# Side-chain substitutions in a minibinder for an HPP family protein

The target is an HPP family protein from Alteromonadaceae.

Target sequence: MYTATDLMTTELNALSLKASIFDAIQLSKDNNIRNIPVVDDQGHLLGVISQKSLFNKTMHMLALYGTEYSVKLEQETSVKEVLETDYLTAQESTSLDDIIPLFKGNNHGCLPVIDADNKLKGFITSGNFVDFCERLLLNNQLITSPAV

Starting minibinder: SLYGLSDAEQQELVRDYLKYLAKFLQNFSPRGRRVSQAKVDAMINDPDFQAFLLAIARRYRAAEASGSDSEDADEADDEADILYDRMARFLYGD

A model of the two together, with the target as the first chain:
């Protein structure tokens, strides 16, 4: 039986509430990710930042302040202002059968995996499902391919 | 700032905003998908993109000026979501 631990990414690119929007934009660009978990000093999940929420905040800042101060404003604006808290989560032991409806129920294209203390343990995206399916197909090919 | 600008000055600022937002989307381009400069230039000079961005900007300013921040700001956020989707389809699509 497969669980969240078989799907999830554990090399997490998380931010703290001390981070700025500039930090979030740089992290997203440097790691080519669209969703960033935010945690407290003990690793508890506080929320998620999406590429769309960053875009909307950038648009808002442009509308009010223009382009001349955009980088400075990004550096001075806390990620708290773009933090999304309306999401579903899974636990490490959550079965694949239960993960699928949880993932479909999230509008963010991501599913954080937490432990009983709400500490972030992993993160599931569409890419994780694709990678998992690829691993299953390779294993099936190896099992069902009678080599000489 | 948008305050006190002529129509021509507002159009120039709107083109600058579209350019800035296009660079934002270029920086987040998924899986190395290229965004051609020709598509960026076409978007910046597209009257429909310009008019929509200007309307959103005016709504954000109205929300800030009124002190009544939930309804106008929420509408501007919804419109910004639509702008994001339209720009992404235009720049990343064929």
């Amino acid at each position: 039986m497969y669980t969240a631990t078989d799907l999830m990414t554990t090399e997490l690119n998380a931010l703290s509430l001390k981070a700025s929007i500039f930090d979030a934009i740089q992290l997203s660009k440097d790691n080519n990710i669209r969703n960033i978990p935010v945690v407290d000093d003990q690793g508890h999940l506080l929320g998620v930042i999406s590429q769309k929420s960053l875009f909307n905040k950038t648009m808002h800042m442009l509308a009010l302040y223009g382009t001349e101060y955009s980088v400075k404003l990004e550096q001075e604006t806390s990620v708290k202002e773009v933090l999304e808290t309306d999401y579903l989560t899974a636990q490490e032991s959550t079965s694949l059968d239960d993960i699928i409806p949880l993932f479909k129920g999230n509008n963010h294209g991501c599913l954080p995996v937490i432990d009983a203390d709400n500490k972030l343990k992993g993160f599931i995206t569409s890419g994780n499902f694709v990678d998992f399916c690829e691993r299953l197909l390779l294993n099936n090919q190896l099992i069902t391919s009678p080599a000489v | 700032s948008l305050y006190g600008l002529s129509d021509a000055e507002q159009q120039e600022l709107v083109r600058d905003y579209l350019k800035y937002l296009a660079k934002f989307l270029q920086n987040f381009s998924p899986r190395g998908r290229r965004v051609s400069q020709a598509k960026v230039d076409a978007m910046i000079n597209d009257p429909d993109f310009q008019a929509f961005l200007l309307a959103i900007a005016r709504r954000y300013r109205a929300a800030e000026a009124s002190g009544s921040d939930s309804e106008d700001a929420d509408e501007a956020d919804d419109e910004a979501d639509i702008l994001y989707d339209r720009m992404a389809r235009f720049l990343y699509g064929d």

All structures and binding effects here are computed predictions, and experiments might tell a different story.

## Around target K29, F55 and N56

The first candidate, D81S, is predicted to stabilize the complex. In binder helix 4, D81 packs against target K52 and hydrogen-bonds to N56. Serine keeps both interactions and adds a backbone hydrogen bond with N56, while binder F28 gains one with target R34. A small, neutral side chain may let the helices settle together, even at the cost of a negative charge near lysine. This becomes the running best.

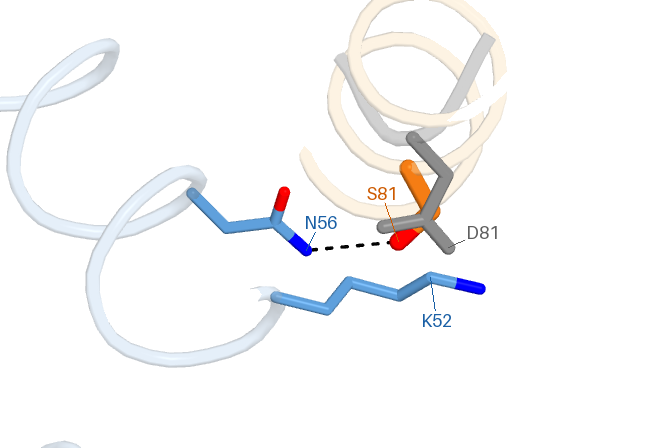
Binder D81S beside target K52 and N56, with the old side chain gray, the new one orange and target residues blue. These views use one predicted model apiece and draw its polar contacts as dashes; a bond that most other predictions lack is treated as absent in the text.

With F24L+Y84F, the design is expected to be a stronger binder. In helix 1, L24 keeps target I25 and F55 but trades L54 for T58; binder F28 picks up L54 and loses its bond to R34. In helix 4, F84 gives up tyrosine's hydrogen bonds to target R34 and Q51 but still packs on Q51, K52 and F55. Better nonpolar packing may outweigh the lost bonds, though neither substitution can be credited alone. Both join D81S in the running best.

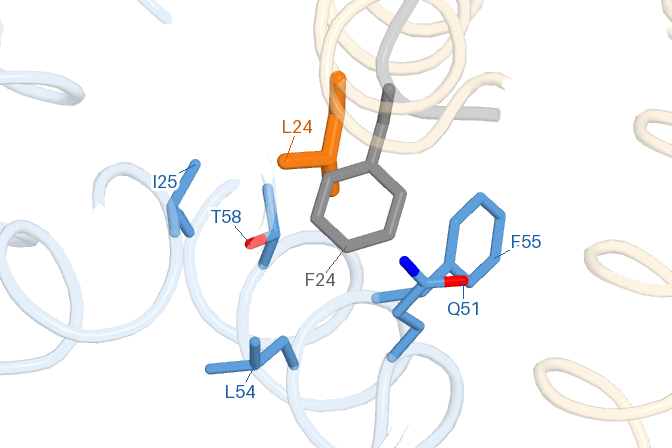
Binder F24L with target I25, Q51, L54, F55 and T58.

N27D+R31P leaves predicted stability about the same. D27, in helix 1, adds a salt bridge to its packing on target K29. In the following loop, proline replaces a backbone hydrogen bond to target N32 with packing. The effects may cancel, or each may be small. The running best stands.

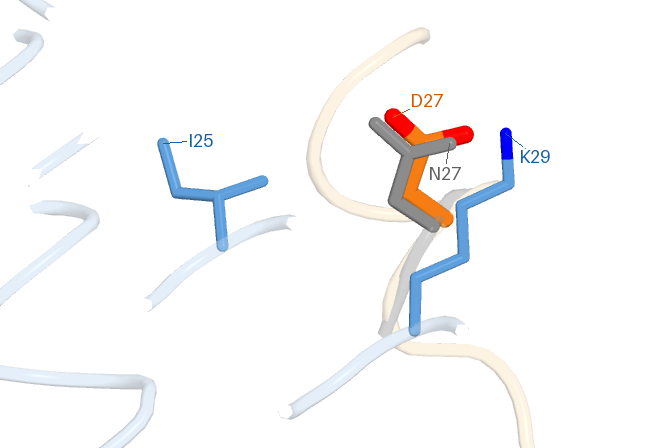
Binder N27D near target I25 and K29.

L21F is predicted to destabilize the complex and is discarded. From helix 1, phenylalanine touches the same target residues as leucine: F55, T58, M59 and L62. Binder Y20, however, loses target T67, suggesting that the larger ring displaces its surroundings.

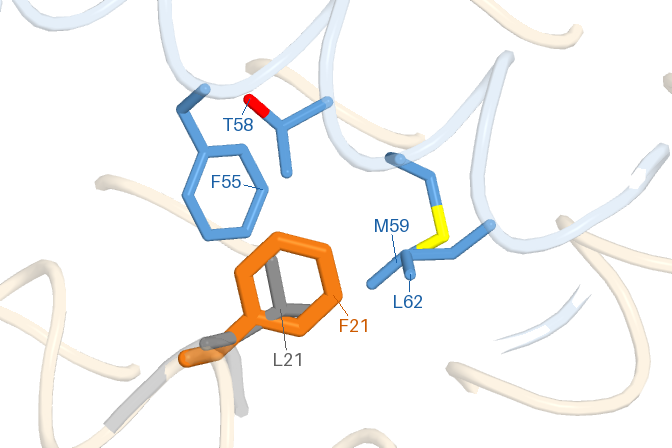
Binder L21F among target F55, T58, M59 and L62.

## The target's L62 region and the face opposite helix 4

Y20V is expected to give a weaker binder. This helix 1 tyrosine lies across target T58, L62, T67 and S70 and hydrogen-bonds to E74. Valine reaches only L62, probably being too short to cover the patch, and it has no hydroxyl to offer. Y20 stays.

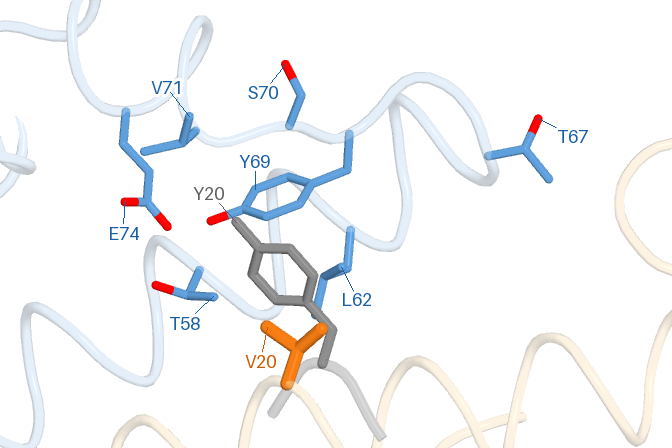
Binder Y20V with target T58, L62, T67, Y69, S70, V71 and E74.

The pair Y3G+A80E is predicted to destabilize the complex severely and is dropped. No reliable bound arrangement emerges, so only the old contacts offer clues. Y3, in the binder's N-terminal loop, hydrogen-bonds to the backbone of target A63, which a glycine has no side chain to do. A80, in helix 4, sits against target N56 and M59, where glutamate may be too large and charged. Either could be responsible.

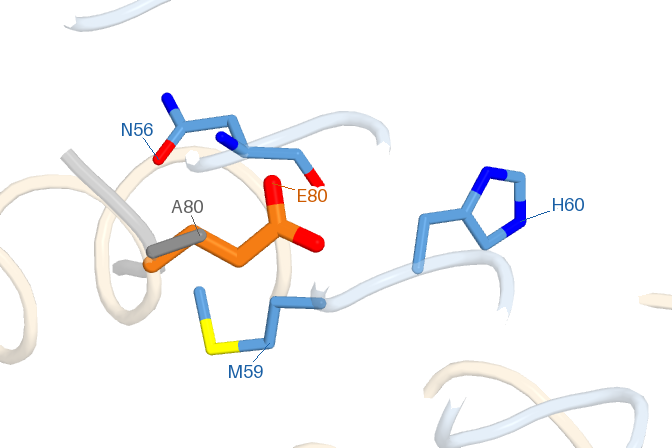
Binder A80E near target N56, M59 and H60.

For Y17M, expected binding is essentially unchanged. In helix 1, Y17 hydrogen-bonds to the backbone of target L62 and packs on L62, G66 and T67. Methionine keeps only the L62 packing, so the other contacts seem to contribute little. The running best retains tyrosine.

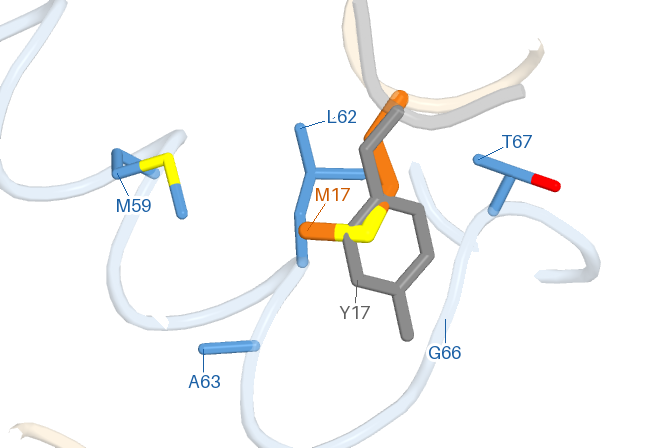
Binder Y17M with target M59, L62, A63, G66 and T67.

S29D+F84L is expected to be a much weaker binder and is set aside. Binder loop position 29 only grazes the target with either side chain. L84 keeps target F55 but loses Q51 and K52, and binder L25 also loses F55. Reduced coverage at 84 is a plausible cause, although the aspartate may contribute.

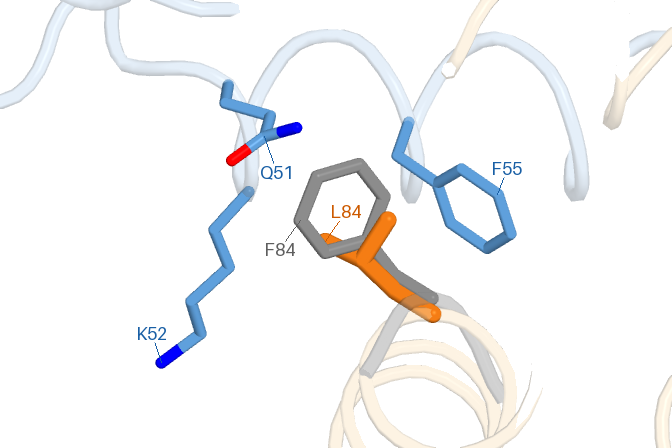
Binder F84L beside target Q51, K52 and F55.

## From target L64 to M59 and F55

Little change in stability is predicted for S29A+E64Q. Binder A29 brushes target N32 as serine does, and Q64, in helix 3, rests on target L64 as glutamate does. Neither the hydroxyl nor the charge appears important, and the running best remains.

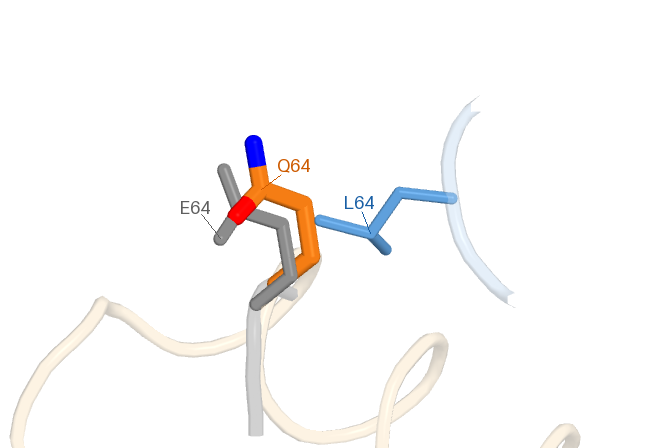
Binder E64Q next to target L64.

L21F+L83R is predicted to destabilize the complex greatly, and the candidate is rejected. The model cannot place it on the target with confidence. L21F alone carries a smaller penalty, which points to added harm from arginine. It replaces a helix 4 leucine that packs on target F55, a poor environment for a charge.

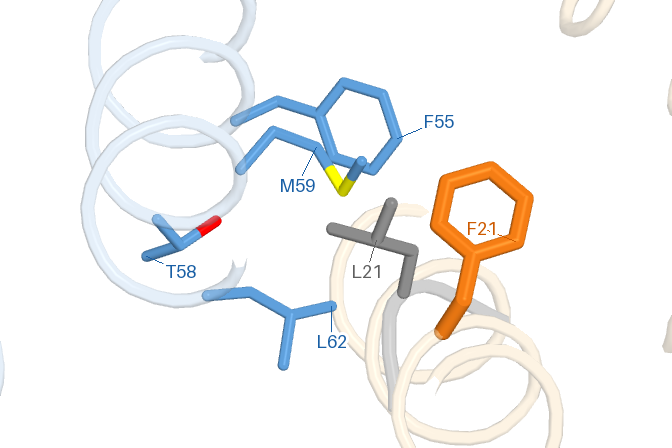
Binder L21F with target F55, T58, M59 and L62.

A weaker binder is expected from I56T. Both side chains touch target M59 from helix 3, but threonine is smaller and more polar, probably a poorer partner for methionine. Contacts also shift farther away, with binder Y20 losing target L62 and T67. Isoleucine is kept.

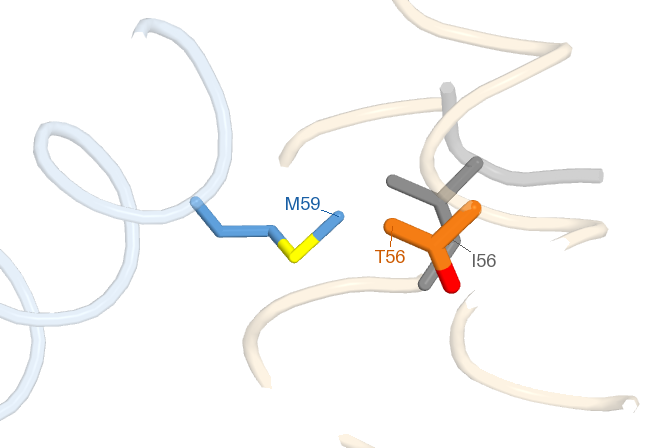
Binder I56T against target M59.

Y60F+F84M is predicted to destabilize the complex and is not adopted. F60, in helix 3, preserves packing on target M59, H60 and A63, and M84 preserves Q51, K52 and F55. These local contacts do not explain the result, though binder Y17 and Y20 both lose target T67. A flexible methionine might fit less well than a flat ring, but the effects are not separated.

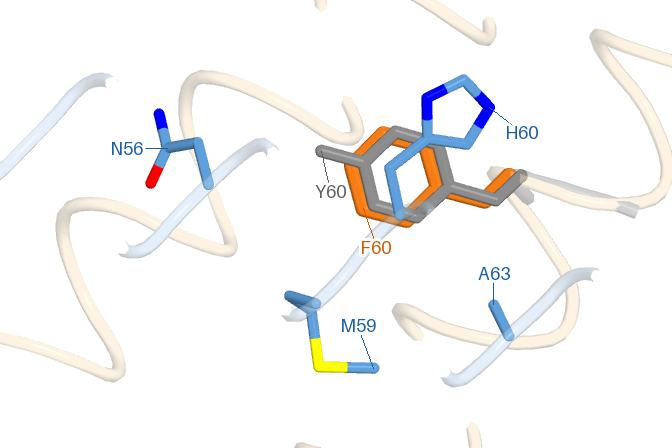
Binder Y60F with target N56, M59, H60 and A63.

## The nonpolar surface at target F55, M59 and L62

The L25T candidate is expected to be a weaker binder. Threonine still touches target F55 from helix 1, but presumably covers the ring less well and brings a hydroxyl to a nonpolar surface. Binder Y20 also loses target L62 and T67. The running best keeps leucine.

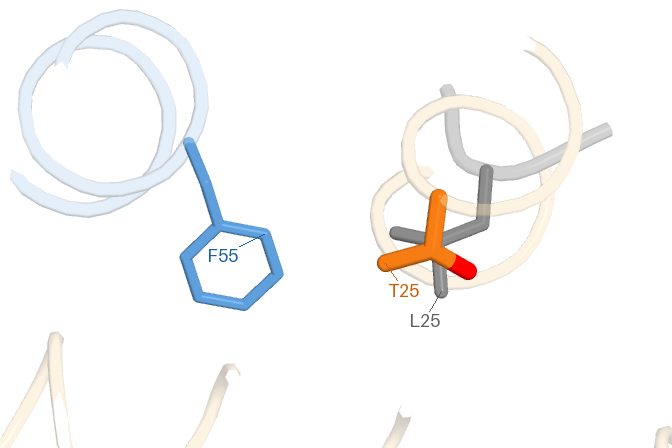
Binder L25T against target F55.

L21Y is predicted to destabilize the complex sharply and is discarded. Tyrosine retains leucine's packing partners and even hydrogen-bonds to the backbone of target T58 and M59. As with phenylalanine, binder Y20 loses target T67. The site probably lacks room for a ring, and the new bonds may not repay the cost of burying a hydroxyl.

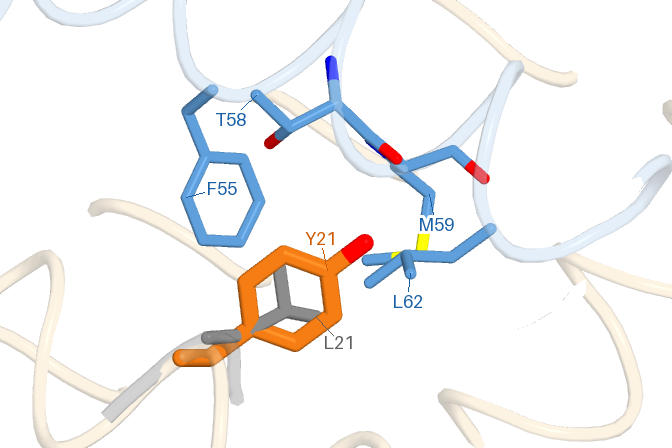
Binder L21Y among target F55, T58, M59 and L62.

Combining L53R+S81Q is expected to make a far weaker binder, so neither is kept. R53, in helix 3, still packs on target M59 but brings a charge to it. Q81 hydrogen-bonds to target N56 and the K52 backbone, yet loses serine's backbone bond with N56. Charge at 53, bulk at 81 or both could account for the decline.

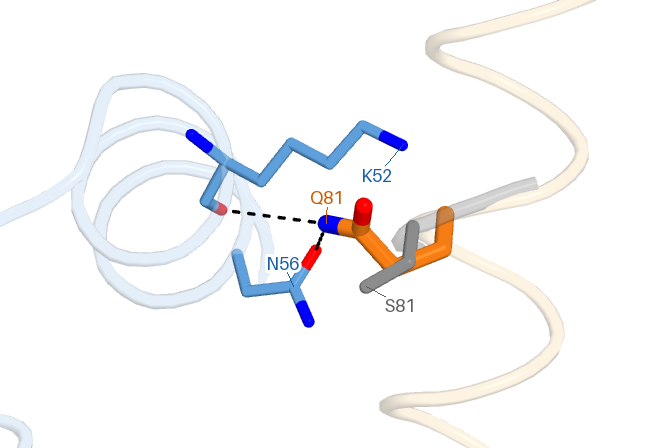
Binder S81Q beside target K52 and N56.

L83K is predicted to destabilize the complex profoundly, and it yields no dependable bound structure. This time the substitution stands alone, replacing the leucine on target F55 with a charged side chain. Together with the arginine candidate, it suggests that this position cannot accommodate a positive charge. L83 stays.

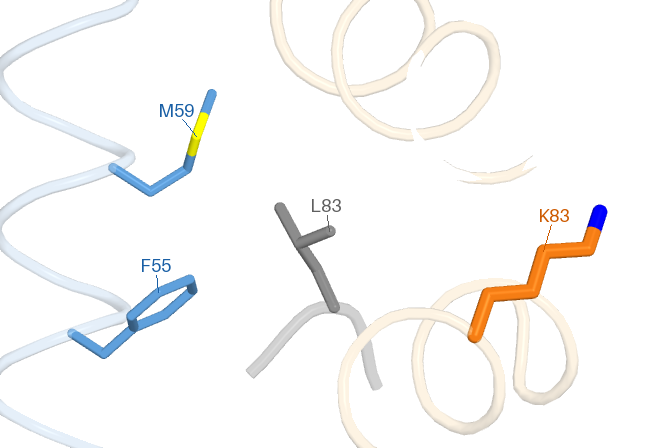
Binder L83K laid onto the earlier design's pose, near target F55 and M59.

For Y60F+L83F, the expectation is a weaker binder. F60 again keeps its partners, and F83 reaches target M59 as well as F55, but binder Y20 loses target L62 and T67. Extra bulk at 83 may shift the binder. Y60F is never tested alone, however, so its share is unknown. The running best is unchanged.

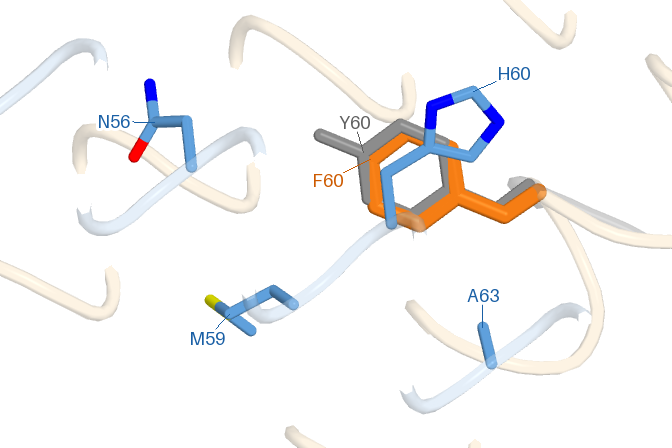
Binder Y60F near target N56, M59, H60 and A63.

A57L+F84E is predicted to destabilize the complex substantially and is rejected. In helix 3, L57 adds target L62 to alanine's contact with A63, while binder Y20 loses L62. E84 hydrogen-bonds to target Q51 but loses K52 and places a carboxylate beside F55. Crowding at 57 and charge at 84 are both plausible causes.

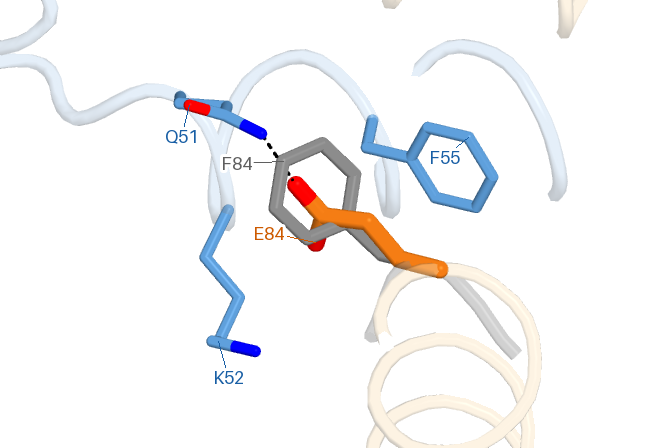
Binder F84E with target Q51, K52 and F55.

## The resulting interface

The best design overall is F24L+D81S+Y84F. It has a confidently modelled interface and is expected to be a much stronger binder than the start.

Final sequence: SLYGLSDAEQQELVRDYLKYLAKLLQNFSPRGRRVSQAKVDAMINDPDFQAFLLAIARRYRAAEASGSDSEDADEADDEASILFDRMARFLYGD

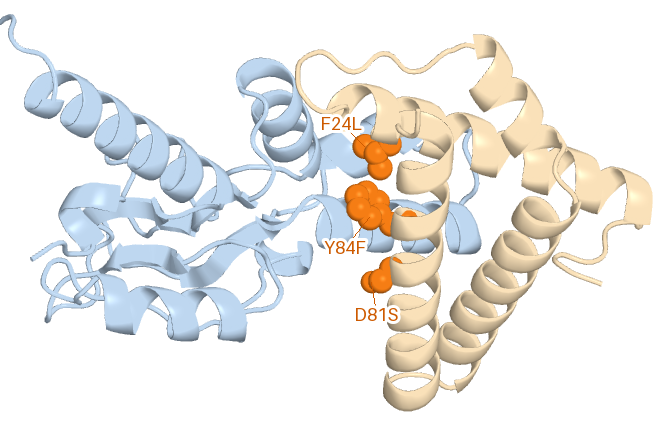
The whole final complex, with the target pale blue, the binder pale orange and side chains that differ from the start as orange spheres.

The predictions favor a closely fitted nonpolar surface over target F55, M59 and L62. On the binder, this means leucine at 21, 25 and 83 and isoleucine at 56. L24 and F84 are favored as a pair, and every candidate replacing F84 fares worse, although each carries another substitution. Around this core, the predictions favor the long reach of Y20 toward target E74 and a small, neutral serine at 81 facing target N56. Binder positions 17 and 64 appear more tolerant.

The changes to avoid are aromatic rings at 21, threonine at 25 or 56, a short side chain at 20 and positive charge at 83. Paired substitutions also counsel caution with charge at 53, 80 or 84 and bulk at 57 or 81. In these predictions, an added hydrogen bond or salt bridge is no guarantee of improvement, and the size and polarity of the side chains facing F55 and M59 appear to matter more.